The target is a calcium-binding protein from cyanobacteria (Cyanophyceae), or possibly one domain of it. Its binding site spans strands and loops and mixes aromatic, acidic and glycine-rich patches.

Target sequence: MAIYSGTSGSDVLYGSSFNDSIYGFGGSDSLYGFGGGDYLDGYGGGTEYDDLFGGTGSDTFVLGDSVFGVSYLGLGYATIKDWNASEDYIQVFNGFGQYRLSYEYWEGSSLLDTAIYYNNDLIGVVQDTTNVSISRDFLFV

The starting binder is a 115-residue nanobody: QLQLVESGGGLVQAGGSMRLSCAASRNIEMHRVGWHRQAPGKQRELVAKILRDGTDYADSVKGRFTISRDNTKNTVYLQMNSLKVEDTAVYYCAALLLGDREAYWGQGTQVTVSS

Predicted starting complex, target first:
């Protein structure tokens, strides 16, 4: 299990075949988990557009945490590029606002995406799939 | 296991200043550190946050509060100026370390601003 960290600028971060924790920090980053159960957290506190690739294994895509609350409020958002509904999870802050899923075209192909809103603020996009469920897939922290 | 201990709270007159300290039992690895507060009958809210070189503040405290850190002392500070009665709350330090998924919380320090 290793930790990979970016900079305040836009980075491309590559994990390993093991369970990794990958932190993009500032800038618009691309995070690649590859194999293993990975923790992918692109958010660095500003307006960011991060691409998250879980790879194989049961991966956790981070859209919020208990210290900073909801990530990507405002203009930025994370794109989850390779969602696997049978094993992946989305970590969100258990705040007092409401999470809502909407099927829209944001990224990738002509297939619908699942847009993730917190109080009408877009925080994430699960690319090219509508197979996302708050009750099944969200880990509230 | 990280332990966070807040100090510096107390009673202060409106318009006054106070500095809170959050001492960590080991180096606070460059991830997420925040000051939260909970006023009586209200929900806990994040008021200041620091990540590596970046800081941000809740609108209600922007321009009055400053978060900073001293890595040689493993301590994060919240400098609170121009205090208002509305700033009365228990203040909590919270942190996430790189590689850890669980947040660490202090036990809180009371700040009371009298008119």
């Amino acid at each position: 299990m290793a930790i990979y960290s970016g900079t305040s600028g836009s980075d491309v971060l590559y994990g390993s075949s093991f369970n990794d924790s990958i932190y993009g920090f500032g800038g618009s980053d691309s995070l690649y988990g590859f194999g293993g159960g990975d923790y992918l957290d692109g958010y660095g506190g500003g307006t960011e557009y991060d691409d998250l690739f879980g790879g194989t294994g049961s991966d956790t895509f981070v859209l919020g945490d208990s210290v900073f609350g909801v990530s990507y409020l405002g203009l930025g958002y994370a794109t989850i590029k390779d969602w696997n509904a049978s094993e992946d999870y989305i970590q969100v802050f258990n705040g007092f606002g409401q999470y809502r899923l909407s099927y829209e075209y944001w990224e990738g192909s002509s297939l619908l995406d699942t847009a993730i809103y917190y109080n009408n603020d877009l925080i994430g996009v699960v690319q090219d799939t509508t197979n996302v469920s708050i009750s099944r897939d969200f880990l509230f922290v | 296991q990280l332990q966070l201990v807040e100090s510096g709270g107390g009673l202060v007159q409106a318009g006054g200043s106070m500095r809170l300290s959050c001492a960590a039992s080991r180096n606070i690895e460059m991830h997420r550190v925040g000051w939260h507060r909970q006023a009586p009958g209200k929900q806990r809210e994040l008021v200041a946050k620091i990540l590596r070189d970046g800081t941000d503040y809740a609108d209600s405290v922007k321009g009055r509060f400053t978060i900073s850190r001293d890595n040689t002392k493993n301590t994060v500070y919240l400098q609170m100026n121009s205090l208002k009665v509305e700033d009365t709350a228990v203040y909590y330090c919270a942190a996430l370390l790189l590689g850890d998924r669980e947040a660490y919380w202090g036990q809180g320090t009371q700040v009371t601003v009298s008119s």

Numbering is sequential along each chain and follows no antibody scheme. Every structure here is computed and every binding outcome is inferred from those models, with nothing measured. Each step makes replacements in the parent, the best design so far.

Problem. Would the R32N variant be expected to bind the target less well than the parent?

Solution. Yes, weaker binding is predicted. In CDR1, R32 forms salt bridges with target D41 and D65, hydrogen-bonds to the backbone of target Y43 and lies against target F68. The short, neutral asparagine keeps only the F68 contact. Binder D53 gains contacts with target S8 and G26, but these apparently cannot compensate. The parent stays.

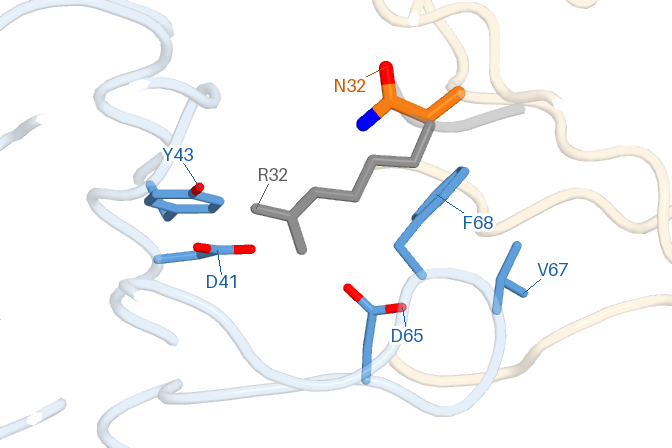
R32N beside target D41, Y43, D65 and F68, with the old side chain gray, the new one orange and target residues blue. Only one of the repeated predictions is pictured each time, with dashes for its possible hydrogen bonds; the text goes by what most predictions agree on, which may be fewer bonds.

Problem. State how R32F together with G99A alters the interaction with the target.

Solution. The predicted interaction is greatly diminished, and the pair is dropped. No reliable bound pose emerges. Phenylalanine cannot form arginine's salt bridges, and alanine may disturb the backbone hydrogen bond from CDR3 residue G99 to target Y23. This step cannot separate the two effects.

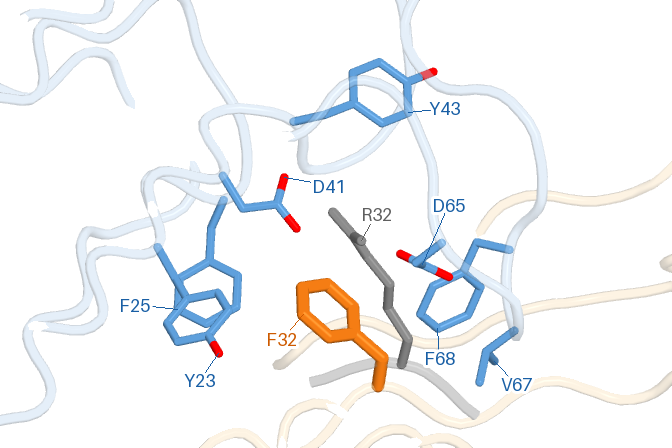
R32F amid target Y23, F25, D41, D65 and F68.

Problem. What is your verdict on G34K: a help, a hindrance, or neither?

Solution. A predicted hindrance, so glycine stays. In CDR1, G34 only grazes target V67, whereas lysine rests against it and hydrogen-bonds to the backbone of target S66. Despite some other gains, binder H36 loses its hydrogen bond and packing with V67, and binder R32 leaves target F68. The long side chain may crowd its neighbours.

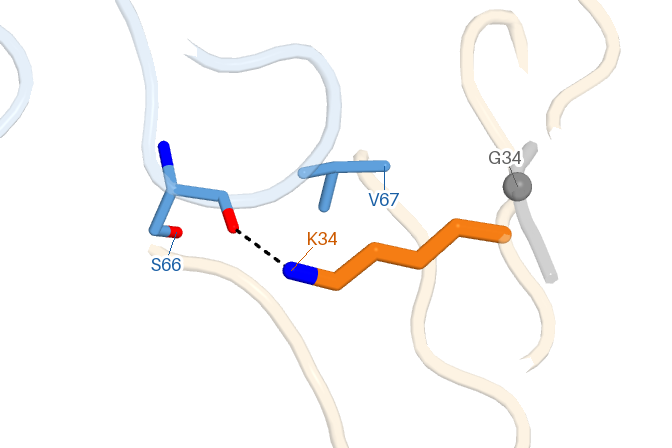
G34K beside target S66 and V67.

Problem. Is the R32I variant predicted to hold onto the target as well as before?

Solution. No, it is predicted to hold on far less well and is discarded. The model cannot place it with confidence. Isoleucine offers target D41 and D65 neither charge nor side-chain hydrogen bonds, which probably explains the loss.

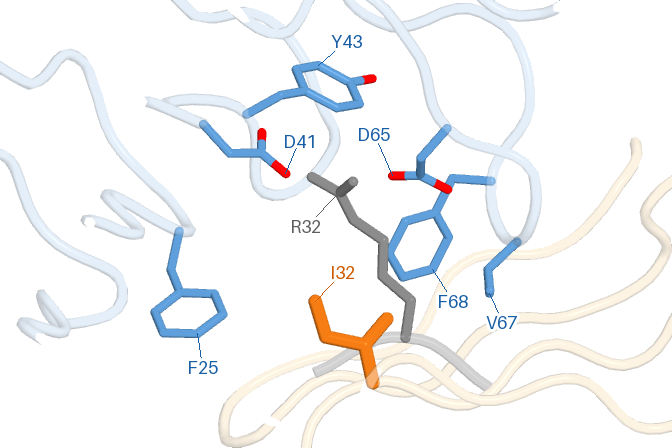
R32I with target D41, Y43, D65 and F68.

Problem. Would weaker binding be expected from L98I?

Solution. No, comparable binding is predicted. At this CDR3 position, both isomers sit against target I3, Y23 and F25, suggesting that this hydrophobic patch tolerates different branching. The parent keeps leucine.

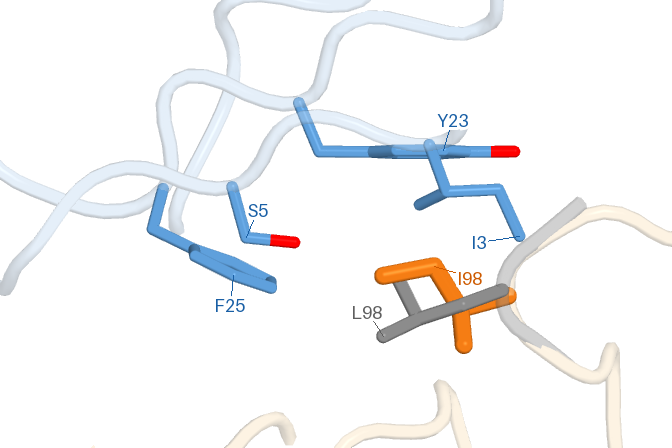
L98I beside target I3, S5, Y23 and F25.

Problem. State how A103M alters the interaction with the target.

Solution. The modelled interaction is sharply diminished, so alanine is retained. In CDR3, A103 only brushes target S66 and V67. Methionine may be too large to fit beside that loop, though the variant yields no dependable pose to confirm this.

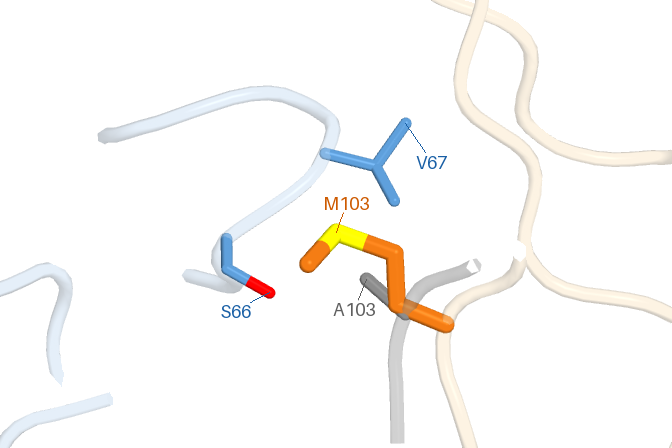
A103M near target S66 and V67.

Problem. Is G34S a help, a hindrance, or neither for binding?

Solution. A predicted help. Serine nestles against target V67 and hydrogen-bonds to its backbone, where glycine made little contact. Binder L51 also reaches target G45, while binder H36, L46 and L98 give up some packing. A small polar group seems to suit a space where lysine was too disruptive. G34S joins the parent.

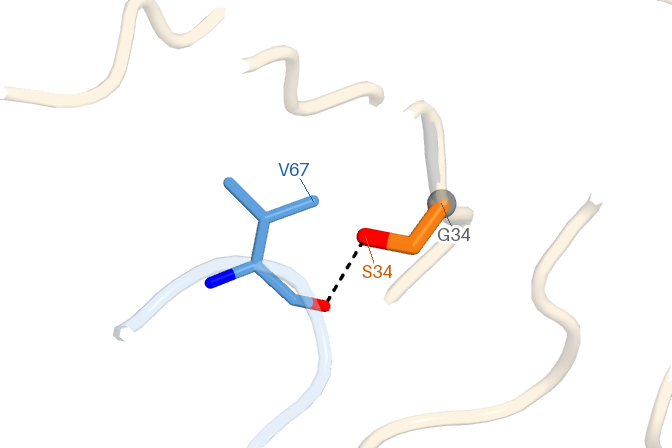
G34S next to target V67.

Problem. Is a variant with S34M and K49V predicted to hold onto the target as well as the parent?

Solution. No, it is expected to hold on much less well, and neither replacement is kept. No convincing complex is found. Methionine removes the serine hydroxyl beside target V67 and adds bulk, while valine shortens a CDR2 side chain that lay against target F68. Either or both could be responsible.

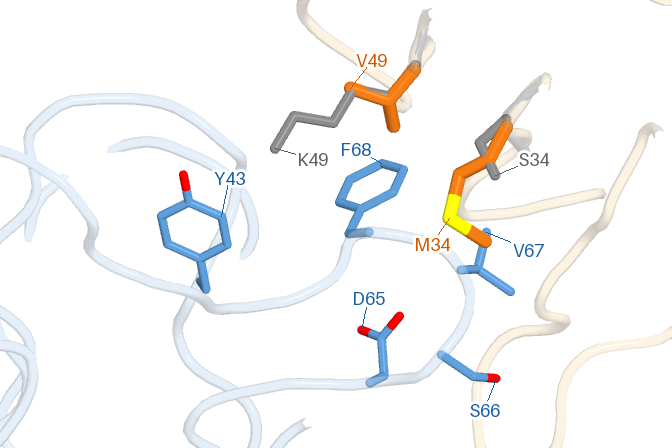
S34M and K49V laid onto the parent's pose, with target Y43, D65, S66, V67 and F68.

Problem. Would the D100Y variant be expected to bind less well than the parent?

Solution. Yes, weaker binding is predicted, and aspartate stays. Either residue at this CDR3 position only skims target Y23, so the ring adds no real packing. Binder H36 loses its hydrogen bond to the backbone of target V67, but the local contacts do not explain why.

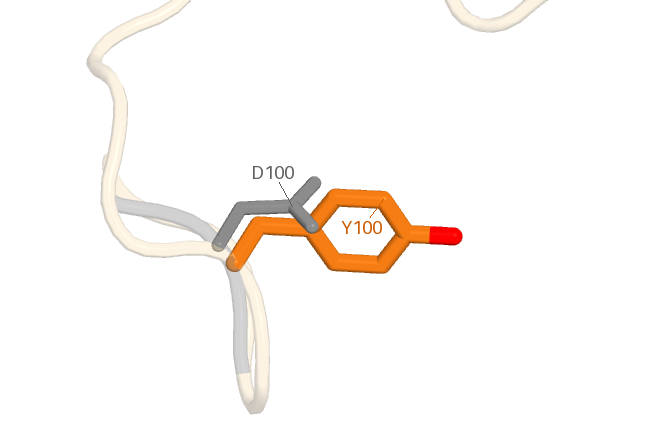
D100Y, with no target residue close enough to draw.

Problem. State how I50T alters the interaction with the target.

Solution. The predicted interaction is diminished, leaving the parent unchanged. This CDR2 position hardly meets target F68 before or after, so the effect is probably indirect. Binder H31 loses target Y23 and F25, and binder L51 trades target G45 for F25. New contacts from binder M30 and K49 apparently do not make up the difference.

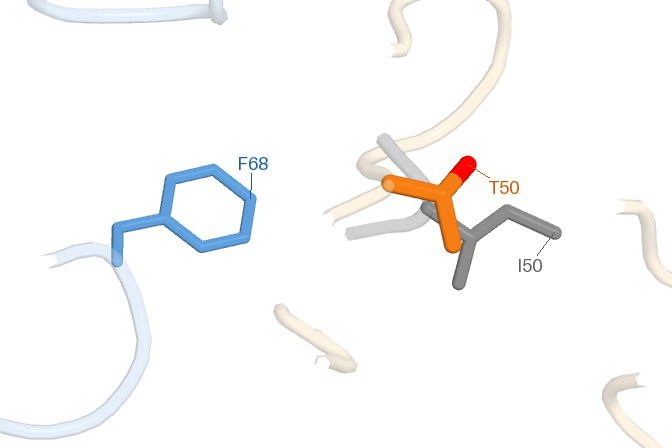
I50T near target F68.

Problem. Could you give a verdict on G54Y with L97G: a help, a hindrance, or neither?

Solution. A help, according to the prediction, and both enter the parent. In CDR2, G54 has no consistent contact, whereas tyrosine lies against target G45, G46 and F68. Glycines leave the backbone exposed, which suits a flat ring. In CDR3, position 97 stays at the fringe of target Y23.

The tyrosine is a tempting explanation, but neither replacement is tested alone. The shifts at binder M30, H31, K49 and L51 match those seen with I50T, so they are unlikely to explain the gain by themselves.

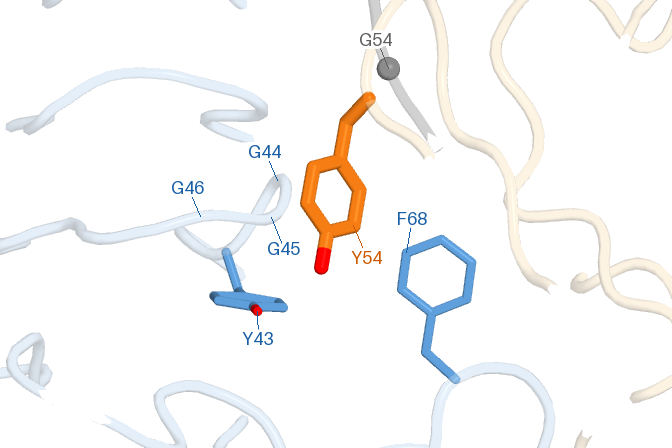
G54Y beside target Y43, G44, G45, G46 and F68.

Problem. Is the R32Y variant expected to hold on as well as before?

Solution. No, its predicted hold is far weaker, and arginine remains. Tyrosine meets target Y23, F25 and F68, but the salt bridges to target D41 and D65 and the hydrogen bond to target Y43 disappear. Aromatic packing seems a poor substitute for pairing with these acids.

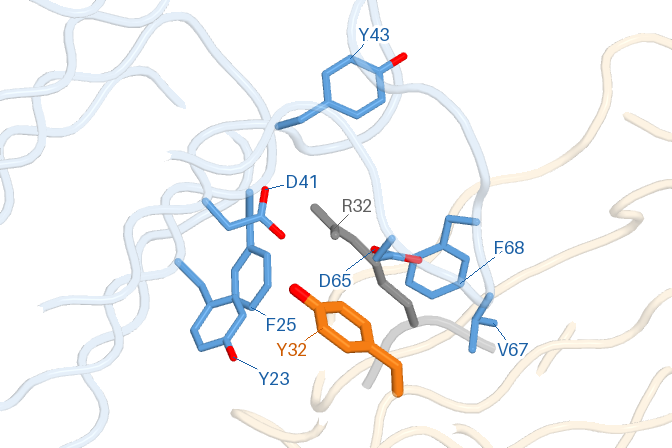
R32Y among target Y23, F25, D41, D65 and F68.

Problem. Would weaker binding be expected from K49L combined with A95F?

Solution. Yes, much weaker binding is predicted, and the pair is set aside. The variant has no trustworthy pose. In this parent, K49 both lies against target F68 and hydrogen-bonds to its backbone, a bond that a leucine side chain cannot make. In CDR3, A95 scarcely reaches target V67, and a ring may not fit there. The individual contributions are unresolved.

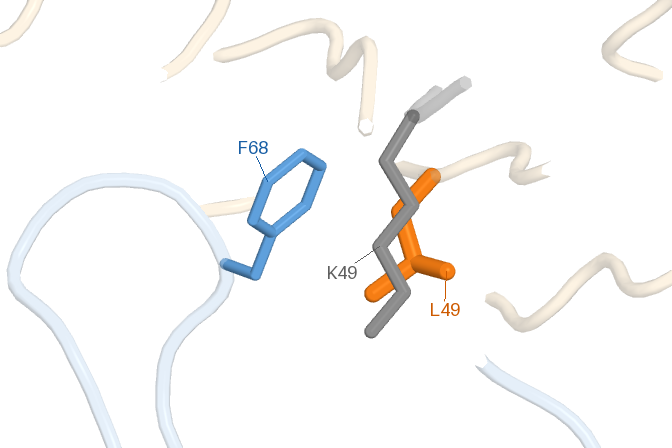
K49L beside target F68.

Problem. State how I28V alters the interaction with the target.

Solution. The computed interaction is enhanced, and I28V is carried forward. Neither residue at this CDR1 position makes lasting contact with the target, so the contacts do not explain the improvement.

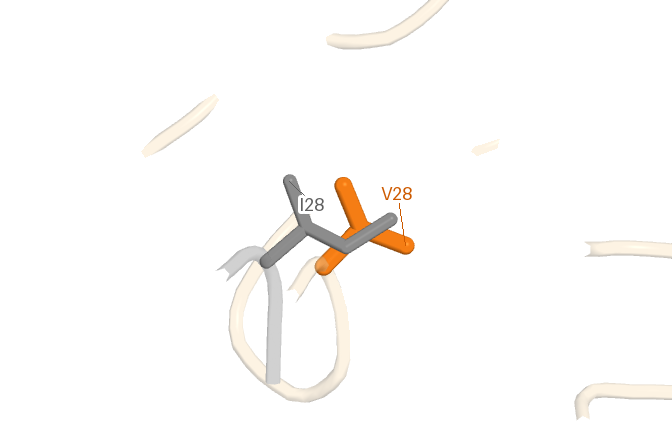
I28V, with no target residue near enough to show.

Problem. What is your verdict on L98V: a help, a hindrance, or neither?

Solution. Neither, really, in the prediction. Valine still meets target I3, Y23 and F25, as leucine and isoleucine do. Binder R101 gains a hydrogen bond to target Y23 without evident benefit, and leucine stays.

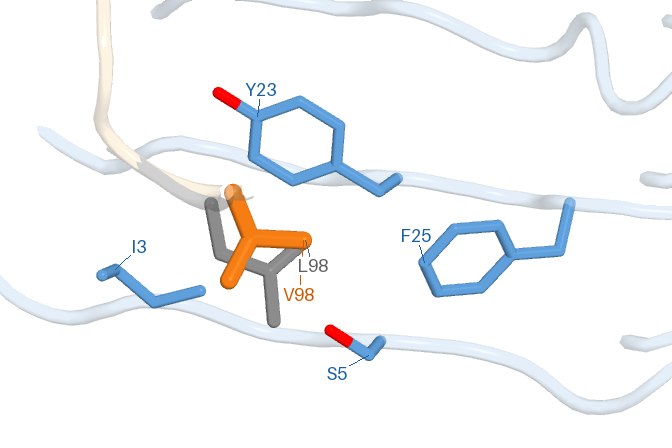
L98V beside target I3, S5, Y23 and F25.

The best design overall carries I28V, G34S, G54Y and L97G. It is predicted to bind far better than the starting nanobody, with a confidently modelled interface.

Final sequence: QLQLVESGGGLVQAGGSMRLSCAASRNVEMHRVSWHRQAPGKQRELVAKILRDYTDYADSVKGRFTISRDNTKNTVYLQMNSLKVEDTAVYYCAALGLGDREAYWGQGTQVTVSS

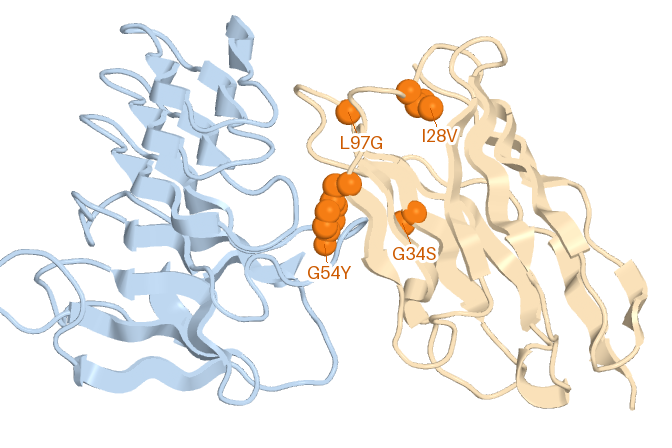
The final complex, with the target pale blue, the binder pale orange and side chains that differ from the start as orange spheres.

Above all, the predictions favor arginine at binder position 32, paired with target D41 and D65. The neutral polar, aliphatic and aromatic alternatives tried there all fare worse. Around target V67 and F68, they favor hydrogen bonds to the backbone from a small serine at 34 and, less certainly, lysine at 49, which is only ever replaced alongside another residue. Binder L51 and L96 supply packing nearby.

They also favor tyrosine at 54, over the target's glycine-rich loop, in combination with glycine at 97, as well as valine at 28 for reasons that remain unclear. Leucine, isoleucine and valine serve about equally at 98, facing target I3, Y23 and F25. The changes to avoid are removing the charge at 32, placing long side chains at 34 or 103, and introducing I50T or D100Y, which show that a position with little target contact can still matter.